Student: The target is 5-formyltetrahydrofolate cyclo-ligase from Mimivirus LCMiAC02: MYKNNIRTYMLNKRYEYTSDNIQKKSLLIKKILFKNFDFNKINIIHTFLPILQKNEINTKIIISTILHNYKHCKILIPKINFKNKTLDHYYYKDDKHLLQNKYGIDEPYNCEKYKKKHNINIILVPLLAFDKNGHRVGYGGGYYDKFMIYYPKSIKIGLSLEEPIQIIDINNHDIKLNFCITPKNLYKFD

The starting binder is a nanobody: QVQLQESGGGLVQAGGSLRLSCAASGSDFRDYFMDWDRQAPGKQRELVATIFIDGSTNYADSVKGRFTISRDNAKNTVYLQMNSLKPEDTAVYYCNAMDPFAGNKPVRYWGQGTQVTVSS

The predicted pose of the binder on its target:
């Protein structure tokens, strides 16, 4: 399928999920993540925040697990820079330090800005679809490709509600995933 | 540092079976993702099978249903059971261990390889 058709199809499919479906799938994804990646060895993880009303994966359960069980691990969250169409990154504190942007996405408020002193070990990557080669379909803004190009050493882990599909119009300049987690499985790409 | 040694390769007729072993030393490998790769003459190395820390697996489409990867953490050994072998499976088979947390990026450790030859 072509990327634009995939975006339309997957957004419509997400609309049909119940909140219980999303919560169950999110818990399965969390379980696979923590069973396979030793967070005792991870110092910095970057994660997106969900718009739960749009049936996005609930990454807040991942954040909560880190805060309770892996207190040494620092968590980065993005803030959209609308002027430059890029992402800025901030250390997550708690829900009291979040404000919604114009798209309804929670973003950091009064948080410490990430200044690139320390490498990011893991980047959790939002997506609508992925293929067996580690290519993904995002929401179309290119924000994560612009972000990830500066972090070639970081492990890129896609989080997907769906199993992989074939993508016809791959851009070879886009950043590939290293792994992707679905509710059913962990995928590794070379 | 982990060191890997493959064994169990050889000559087998088409339709036959072999079991490859990969013994790890120098580290407890239960914290690694373990792969089997293969390289046929004149071809690029290809991933055949992966076993993750939680015991889940991935397979290349060309071997799915015929090959089974497994691990025995007590023996620090990973296996590849190869059934219904075809001449196209002829290759040097390499074991590798991937430490996703070594430094700031994944690090791979490779074995020396073991030859598998499938005659028609």
């Amino acid at each position: 399928m072509y990327k634009n058709n995939i975006r339309t199809y997957m957004l419509n499919k997400r609309y049909e999920y119940t909140s219980d479906n999303i919560q169950k799938k999110s818990l399965l994804i969390k379980k696979i993540l923590f069973k396979n990646f030793d967070f005792n060895k991870i110092n910095i993880i970057h994660t997106f925040l969900p718009i739960l009303q749009k049936n996005e994966i609930n990454t807040k359960i991942i954040i909560s697990t880190i805060l309770h069980n892996y207190k040494h691990c620092k968590i980065l969250i993005p803030k959209i820079n609308f002027k430059n169409k890029t992402l800025d990154h901030y250390y997550y504190k708690d829900d009291k330090h979040l404000l919604q942007n114009k798209y309804g996405i929670d973003e950091p408020y009064n948080c410490e800005k990430y200044k690139k002193k320390h490498n990011i070990n893991i980047i959790l990557v939002p997506l609508l679809a992925f293929d067996k080669n580690g290519h993904r379909v995002g929401y179309g803004g290119g924000y994560y490709d612009k972000f990830m190009i500066y972090y070639p050493k970081s492990i890129k882990i896609g989080l997907s509600l769906e199993e992989p599909i074939q993508i016809i119009d791959i851009n070879n300049h886009d950043i590939k995933l290293n792994f992707c987690i679905t509710p059913k499985n962990l995928y590794k790409f070379d | 540092q982990v060191q890997l040694q493959e064994s169990g390769g050889g000559l087998v007729q088409a339709g036959g079976s072999l079991r490859l072993s990969c013994a790890a030393s120098g580290s407890d490998f239960r914290d690694y993702f373990m792969d089997w790769d293969r390289q046929a003459p004149g071809k690029q190395r290809e991933l055949v099978a992966t076993i993750f820390i939680d015991g889940s697996t991935n397979y290349a489409d060309s071997v799915k249903g015929r090959f089974t990867i497994s691990r025995d953490n007590a023996k620090n050994t990973v296996y590849l059971q190869m059934n219904s072998l075809k001449p196209e499976d002829t290759a040097v088979y390499y074991c590798n261990a991937m430490d996703p947390f070594a430094g700031n990026k994944p690090v791979r450790y490779w074995g020396q390889g073991t030859q598998v030859t499938v005659s028609s």

How does it sit?

Tutor: All structures and binding effects here come from computer models, not measurements. Numbering is sequential along each chain, not by antibody convention. The binder's F33 in CDR1, with M98, F101 and P106 in CDR3, covers a largely hydrophobic patch that includes target F37, I122, I155 and F179. CDR2 meets target N36 and the strand from L186 to K188, and binder D35 forms a salt bridge with that lysine.

Student: What does D31A in CDR1 do? The aspartate has no lasting contact with the target.

Tutor: Predicted affinity is higher, so this mutant becomes the reference, the design to beat. Alanine makes no lasting contact either, leaving the gain unexplained.

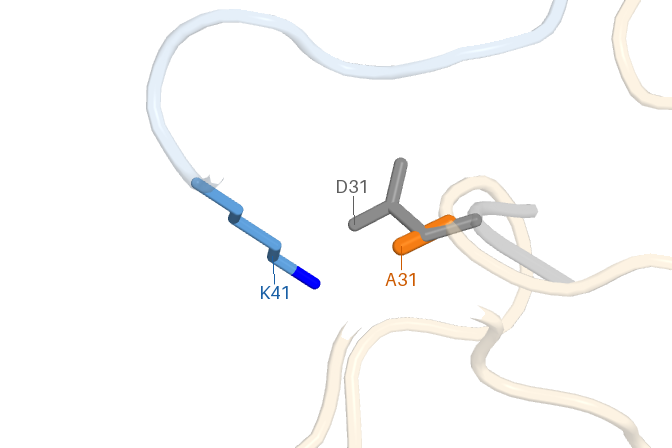
D31A near target K41, with the old side chain gray, the new one orange and target residues blue. Dashes in these pictures mark polar contacts in a single prediction; only those that persist from model to model count as bonds in the text.

Student: And F33L? That ring rests against target N36, F37 and F179.

Tutor: The calculation strongly disfavors it and finds no reliable binding arrangement. Leucine is still hydrophobic, but probably cannot replace the broad, flat aromatic surface.

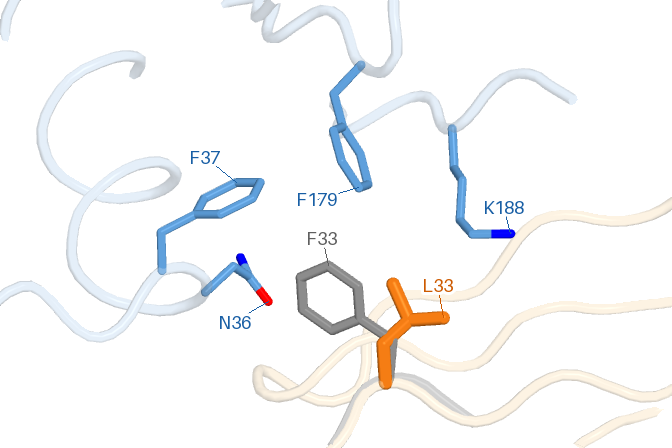
F33L overlaid on the reference pose, with target N36, F37, F179 and K188.

Student: In CDR2, I53 touches target N36 and hydrogen-bonds to it through the backbone. What about I53P?

Tutor: Predicted affinity is essentially unchanged, and the reference stays. Proline, which has no backbone NH, still touches N36 but loses the hydrogen bond. New contacts may compensate: binder D28 pairs with target K41, and binder F33 reaches target K188.

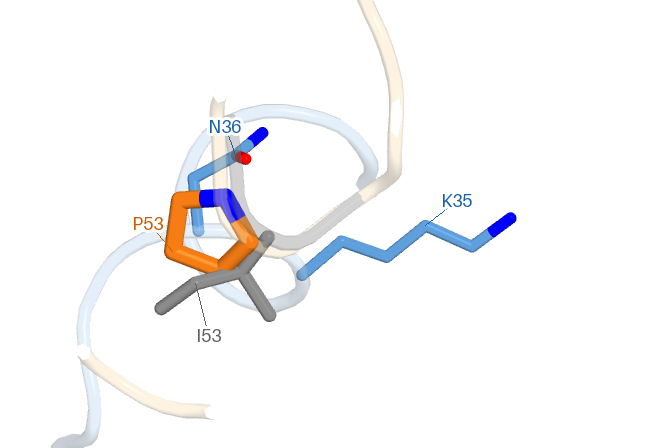
I53P beside target K35 and N36.

Student: Its neighbor F52 lies against target L186 and K188. How does F52M fare?

Tutor: It is expected to enhance affinity and joins D31A in the reference. Methionine keeps those partners and adds target Y187, while binder F33 gains K188. A flexible chain may follow this strand better than a rigid ring, enough to offset losing binder D54's contact with target K35 and binder R108's salt bridge with target D190.

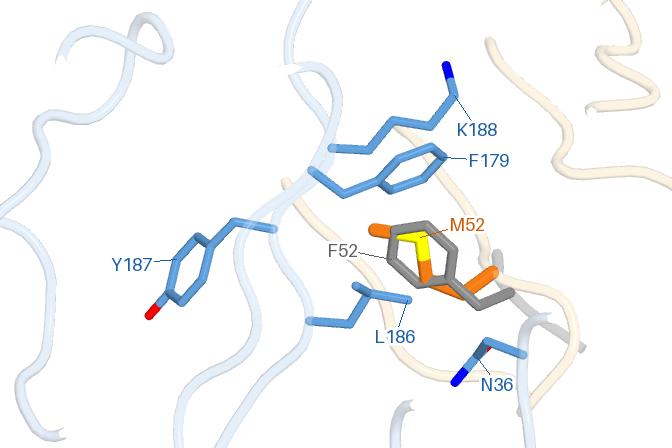
F52M with target N36, F179, L186, Y187 and K188.

Student: What happens with D35E, at the CDR1 salt bridge to target K188?

Tutor: Predicted affinity is lower, so aspartate stays. Glutamate preserves the bridge, but binder F33 and T50 lose contact with K188. The longer side chain may disturb the fit around the lysine, which gains elsewhere, such as binder D99 pairing with target K41, apparently do not repay.

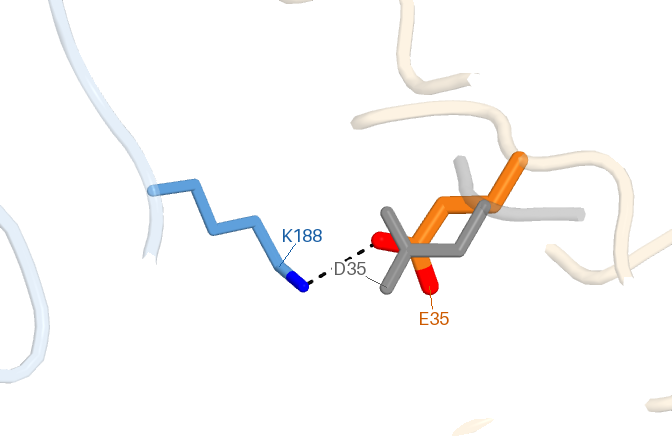
D35E and target K188.

Student: D99 in CDR3 has no persistent target contact in the reference. What about D99E?

Tutor: This substitution is favored by the calculation and is carried forward. Glutamate also has no persistent partner, so the contacts offer no explanation.

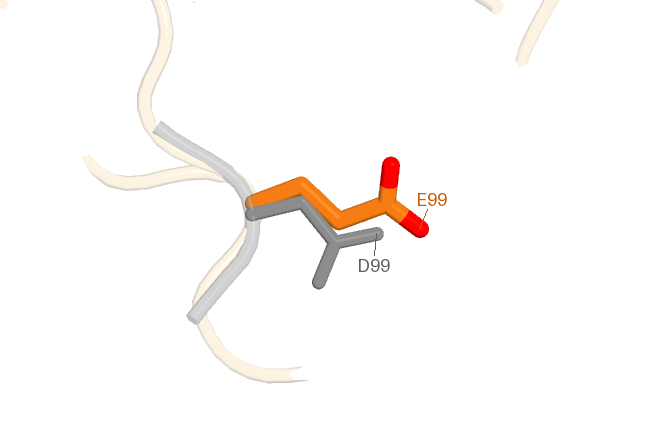
D99E, with no target residue close enough to draw.

Student: Further along CDR3, P106 sits against target I155. How does P106L do?

Tutor: Predicted affinity is far lower. Leucine still touches I155 and adds target N178; binder F33 gains target L186, and binder R108 regains its bridge to target D190. Those contacts don't account for the loss. Proline's ring restricts the backbone, so it may be holding the loop in shape.

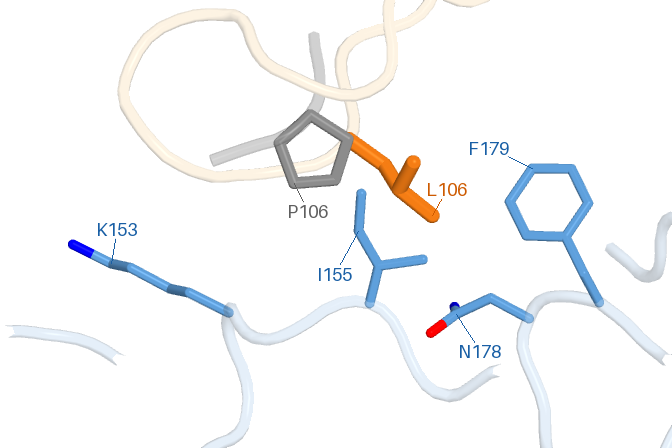
P106L with target K153, I155, N178 and F179.

Student: And P106R, at that same contact with target I155?

Tutor: It is expected to reduce affinity sharply. The pose shifts, and arginine leaves I155 and only grazes target N178. Binder N104 loses its backbone hydrogen bond to target N119, and binder K105 comes away from target K153. That spreading disruption fits a role for proline in shaping the loop.

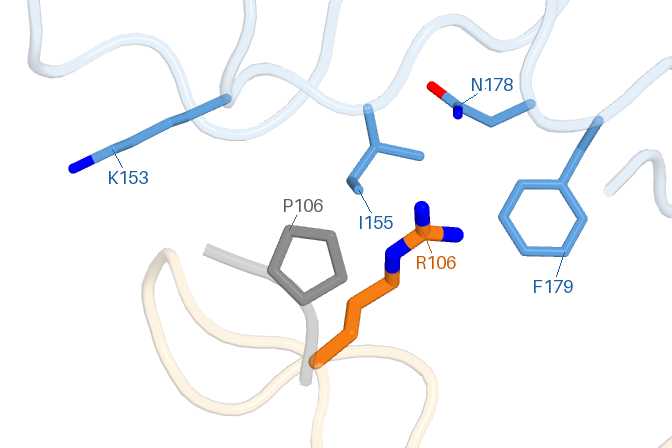
P106R with target K153, I155, N178 and F179.

Student: What if the proline on target I155 takes the opposite charge, P106E?

Tutor: That is heavily disfavored by the calculation, with no dependable pose. Since leucine and both charges fare badly, the likely common cause is the loss of proline's compact, constrained shape.

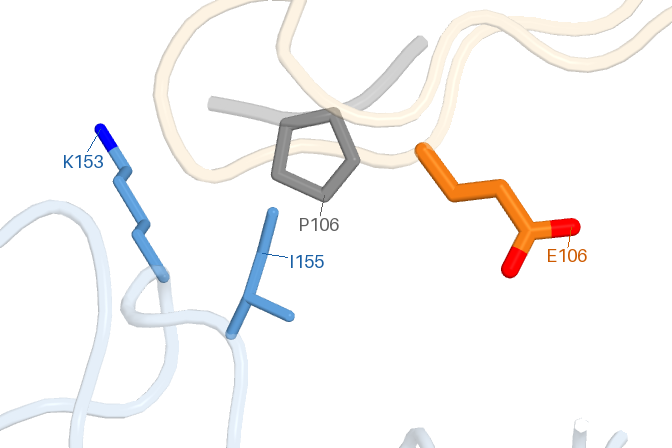
P106E with target K153 and I155.

Student: Back in CDR2, T50 touches target K188. What does T50L give?

Tutor: Much lower predicted affinity, and the model cannot place the binder with confidence. Leucine is larger and lacks threonine's hydroxyl, so it may crowd the lysine or suit its charged surroundings poorly.

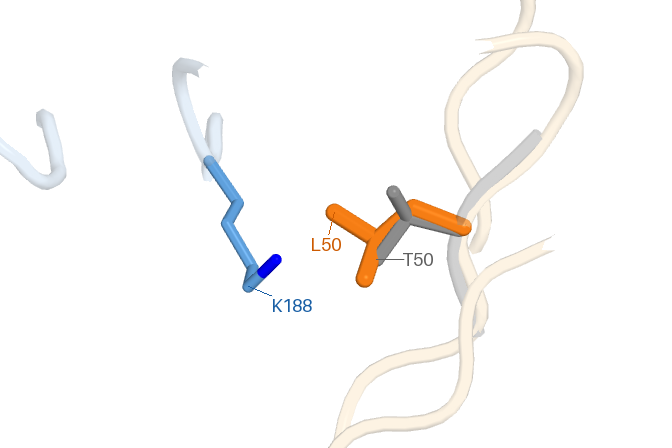
T50L overlaid on the reference pose, with target K188.

Student: F33 now contacts target N36, F37, F179 and K188. What about F33P?

Tutor: The calculation disfavors it by a wide margin, and no convincing pose emerges. Like leucine, proline presumably cannot span the aromatic ring's site, and it may also bend the backbone.

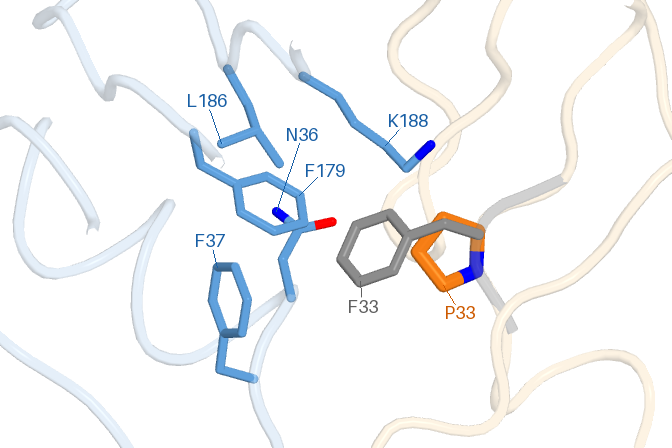
F33P overlaid on the reference pose, with target N36, F37, F179, L186 and K188.

Student: D54 in CDR2 rests on target N36, with both backbone and side-chain hydrogen bonding. How does D54N fare?

Tutor: A large reduction in affinity is expected, and the binding arrangement becomes uncertain. Asparagine is similar in size, but removes the charge and swaps an accepting oxygen for a donating amide group. The carboxylate probably suits N36 better, especially with target K35 nearby.

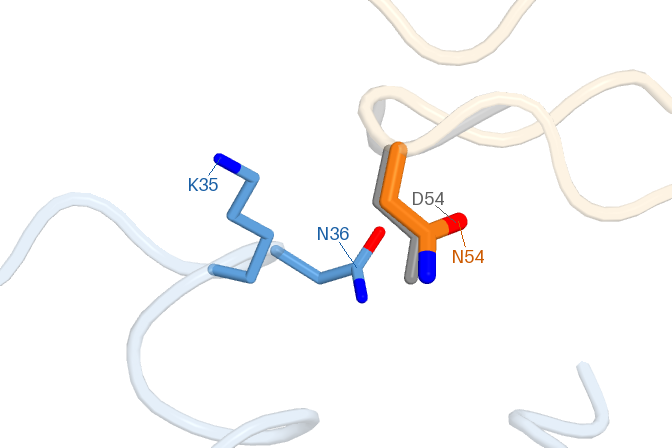
D54N with target K35 and N36.

Student: And F33I, replacing the ring that meets target N36, F37, F179 and K188?

Tutor: Predicted affinity is again far lower. Isoleucine keeps F179 and K188 but loses N36 and F37, and binder M98 loses K188. This suggests that phenylalanine links the two sides of the site, which the smaller replacements cannot do.

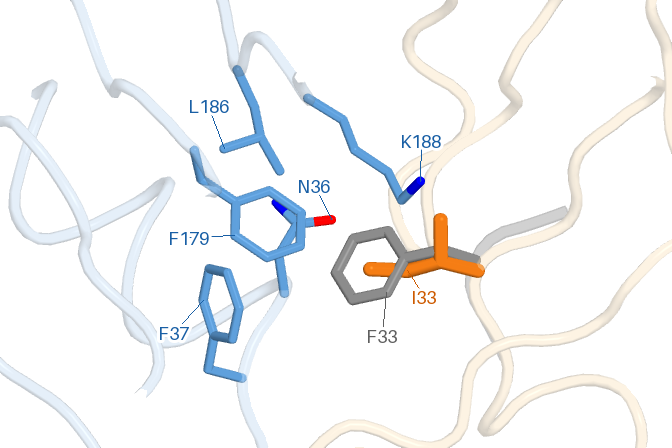
F33I with target N36, F37, F179, L186 and K188.

Student: What about I53H, where isoleucine touches target N36 and makes that backbone hydrogen bond?

Tutor: It is strongly disfavored by the calculation, which yields no trustworthy pose. Proline is tolerated here, so isoleucine itself is not essential. Histidine's wider, polar ring may fit badly where an aliphatic side chain fits.

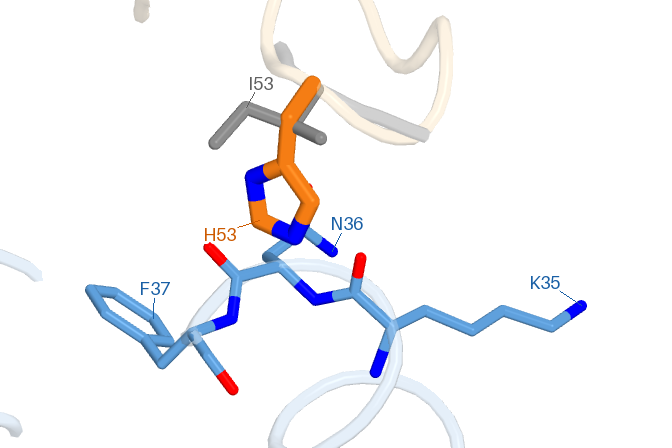
I53H overlaid on the reference pose, with target K35, N36 and F37.

Student: N104 in CDR3 has a backbone hydrogen bond to target N119. What does N104D do?

Tutor: It is expected to enhance affinity, and the reference takes it on. Aspartate keeps the hydrogen bond and adds a salt bridge with target K153. The likely benefit is a complementary charge with almost no change in size.

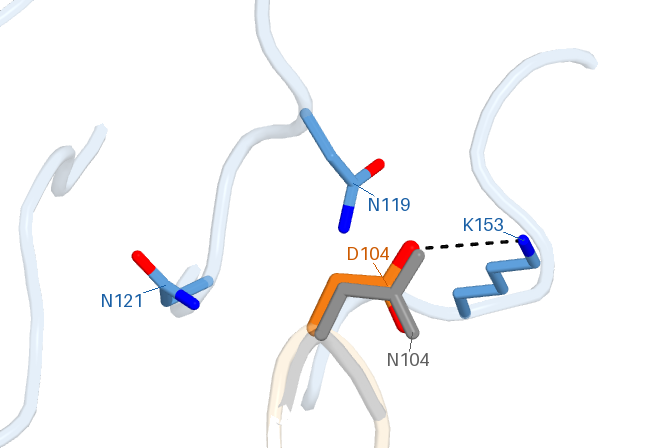
N104D with target N119, N121 and K153.

Student: With D104 in place, how does P106R fare? The proline still lies against target I155.

Tutor: Predicted affinity is much lower, and this time the model settles on no credible pose. The nearby salt bridge apparently cannot make up for losing proline.

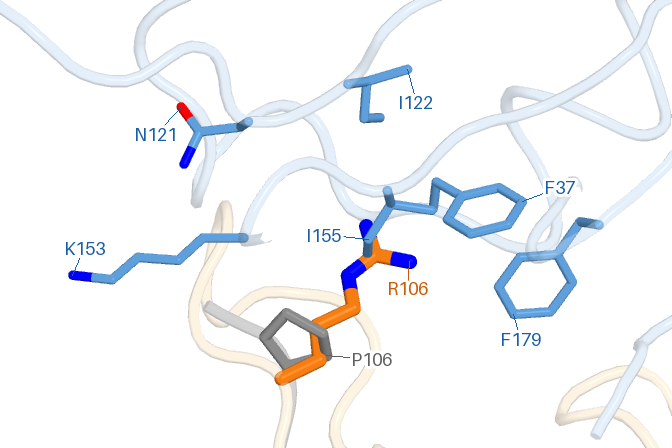
P106R overlaid on the reference pose, with target F37, N121, I122, K153, I155 and F179.

Student: Which design comes out best overall?

Tutor: D31A+F52M+D99E+N104D, which has a confidently modelled interface and far higher predicted affinity than the start: QVQLQESGGGLVQAGGSLRLSCAASGSDFRAYFMDWDRQAPGKQRELVATIMIDGSTNYADSVKGRFTISRDNAKNTVYLQMNSLKPEDTAVYYCNAMEPFAGDKPVRYWGQGTQVTVSS

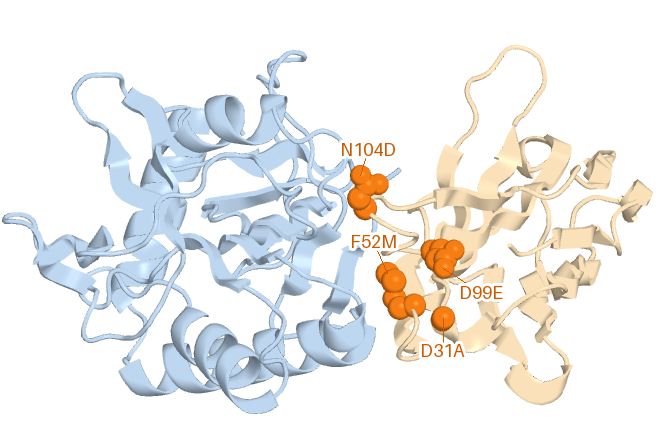
The whole final complex, with the target pale blue, the binder pale orange and side chains that differ from the start as orange spheres.

Student: So what does this target want from a binder?

Tutor: The predictions favor an aromatic ring at binder position 33, spanning target N36, F37, F179 and K188, and proline at 106 against target I155. Binder M98 and F101 also cover this hydrophobic patch, though no mutant tests them.

Around it, they favor short acidic side chains on the binder: D35 for target K188, D54 for target N36 and D104 for target K153. Along the target strand from L186 to K188, the preference is for a small threonine at binder position 50 and a flexible methionine at 52, while 53 accepts isoleucine or proline. Binder A31 and E99 are favored for reasons the contacts do not reveal.

By these predictions, avoid smaller aliphatic residues at binder position 33, replacing proline at 106, leucine at 50, histidine at 53, lengthening the acid at 35 and neutralizing it at 54. Keeping a contact or adding one is not enough if the surrounding fit suffers.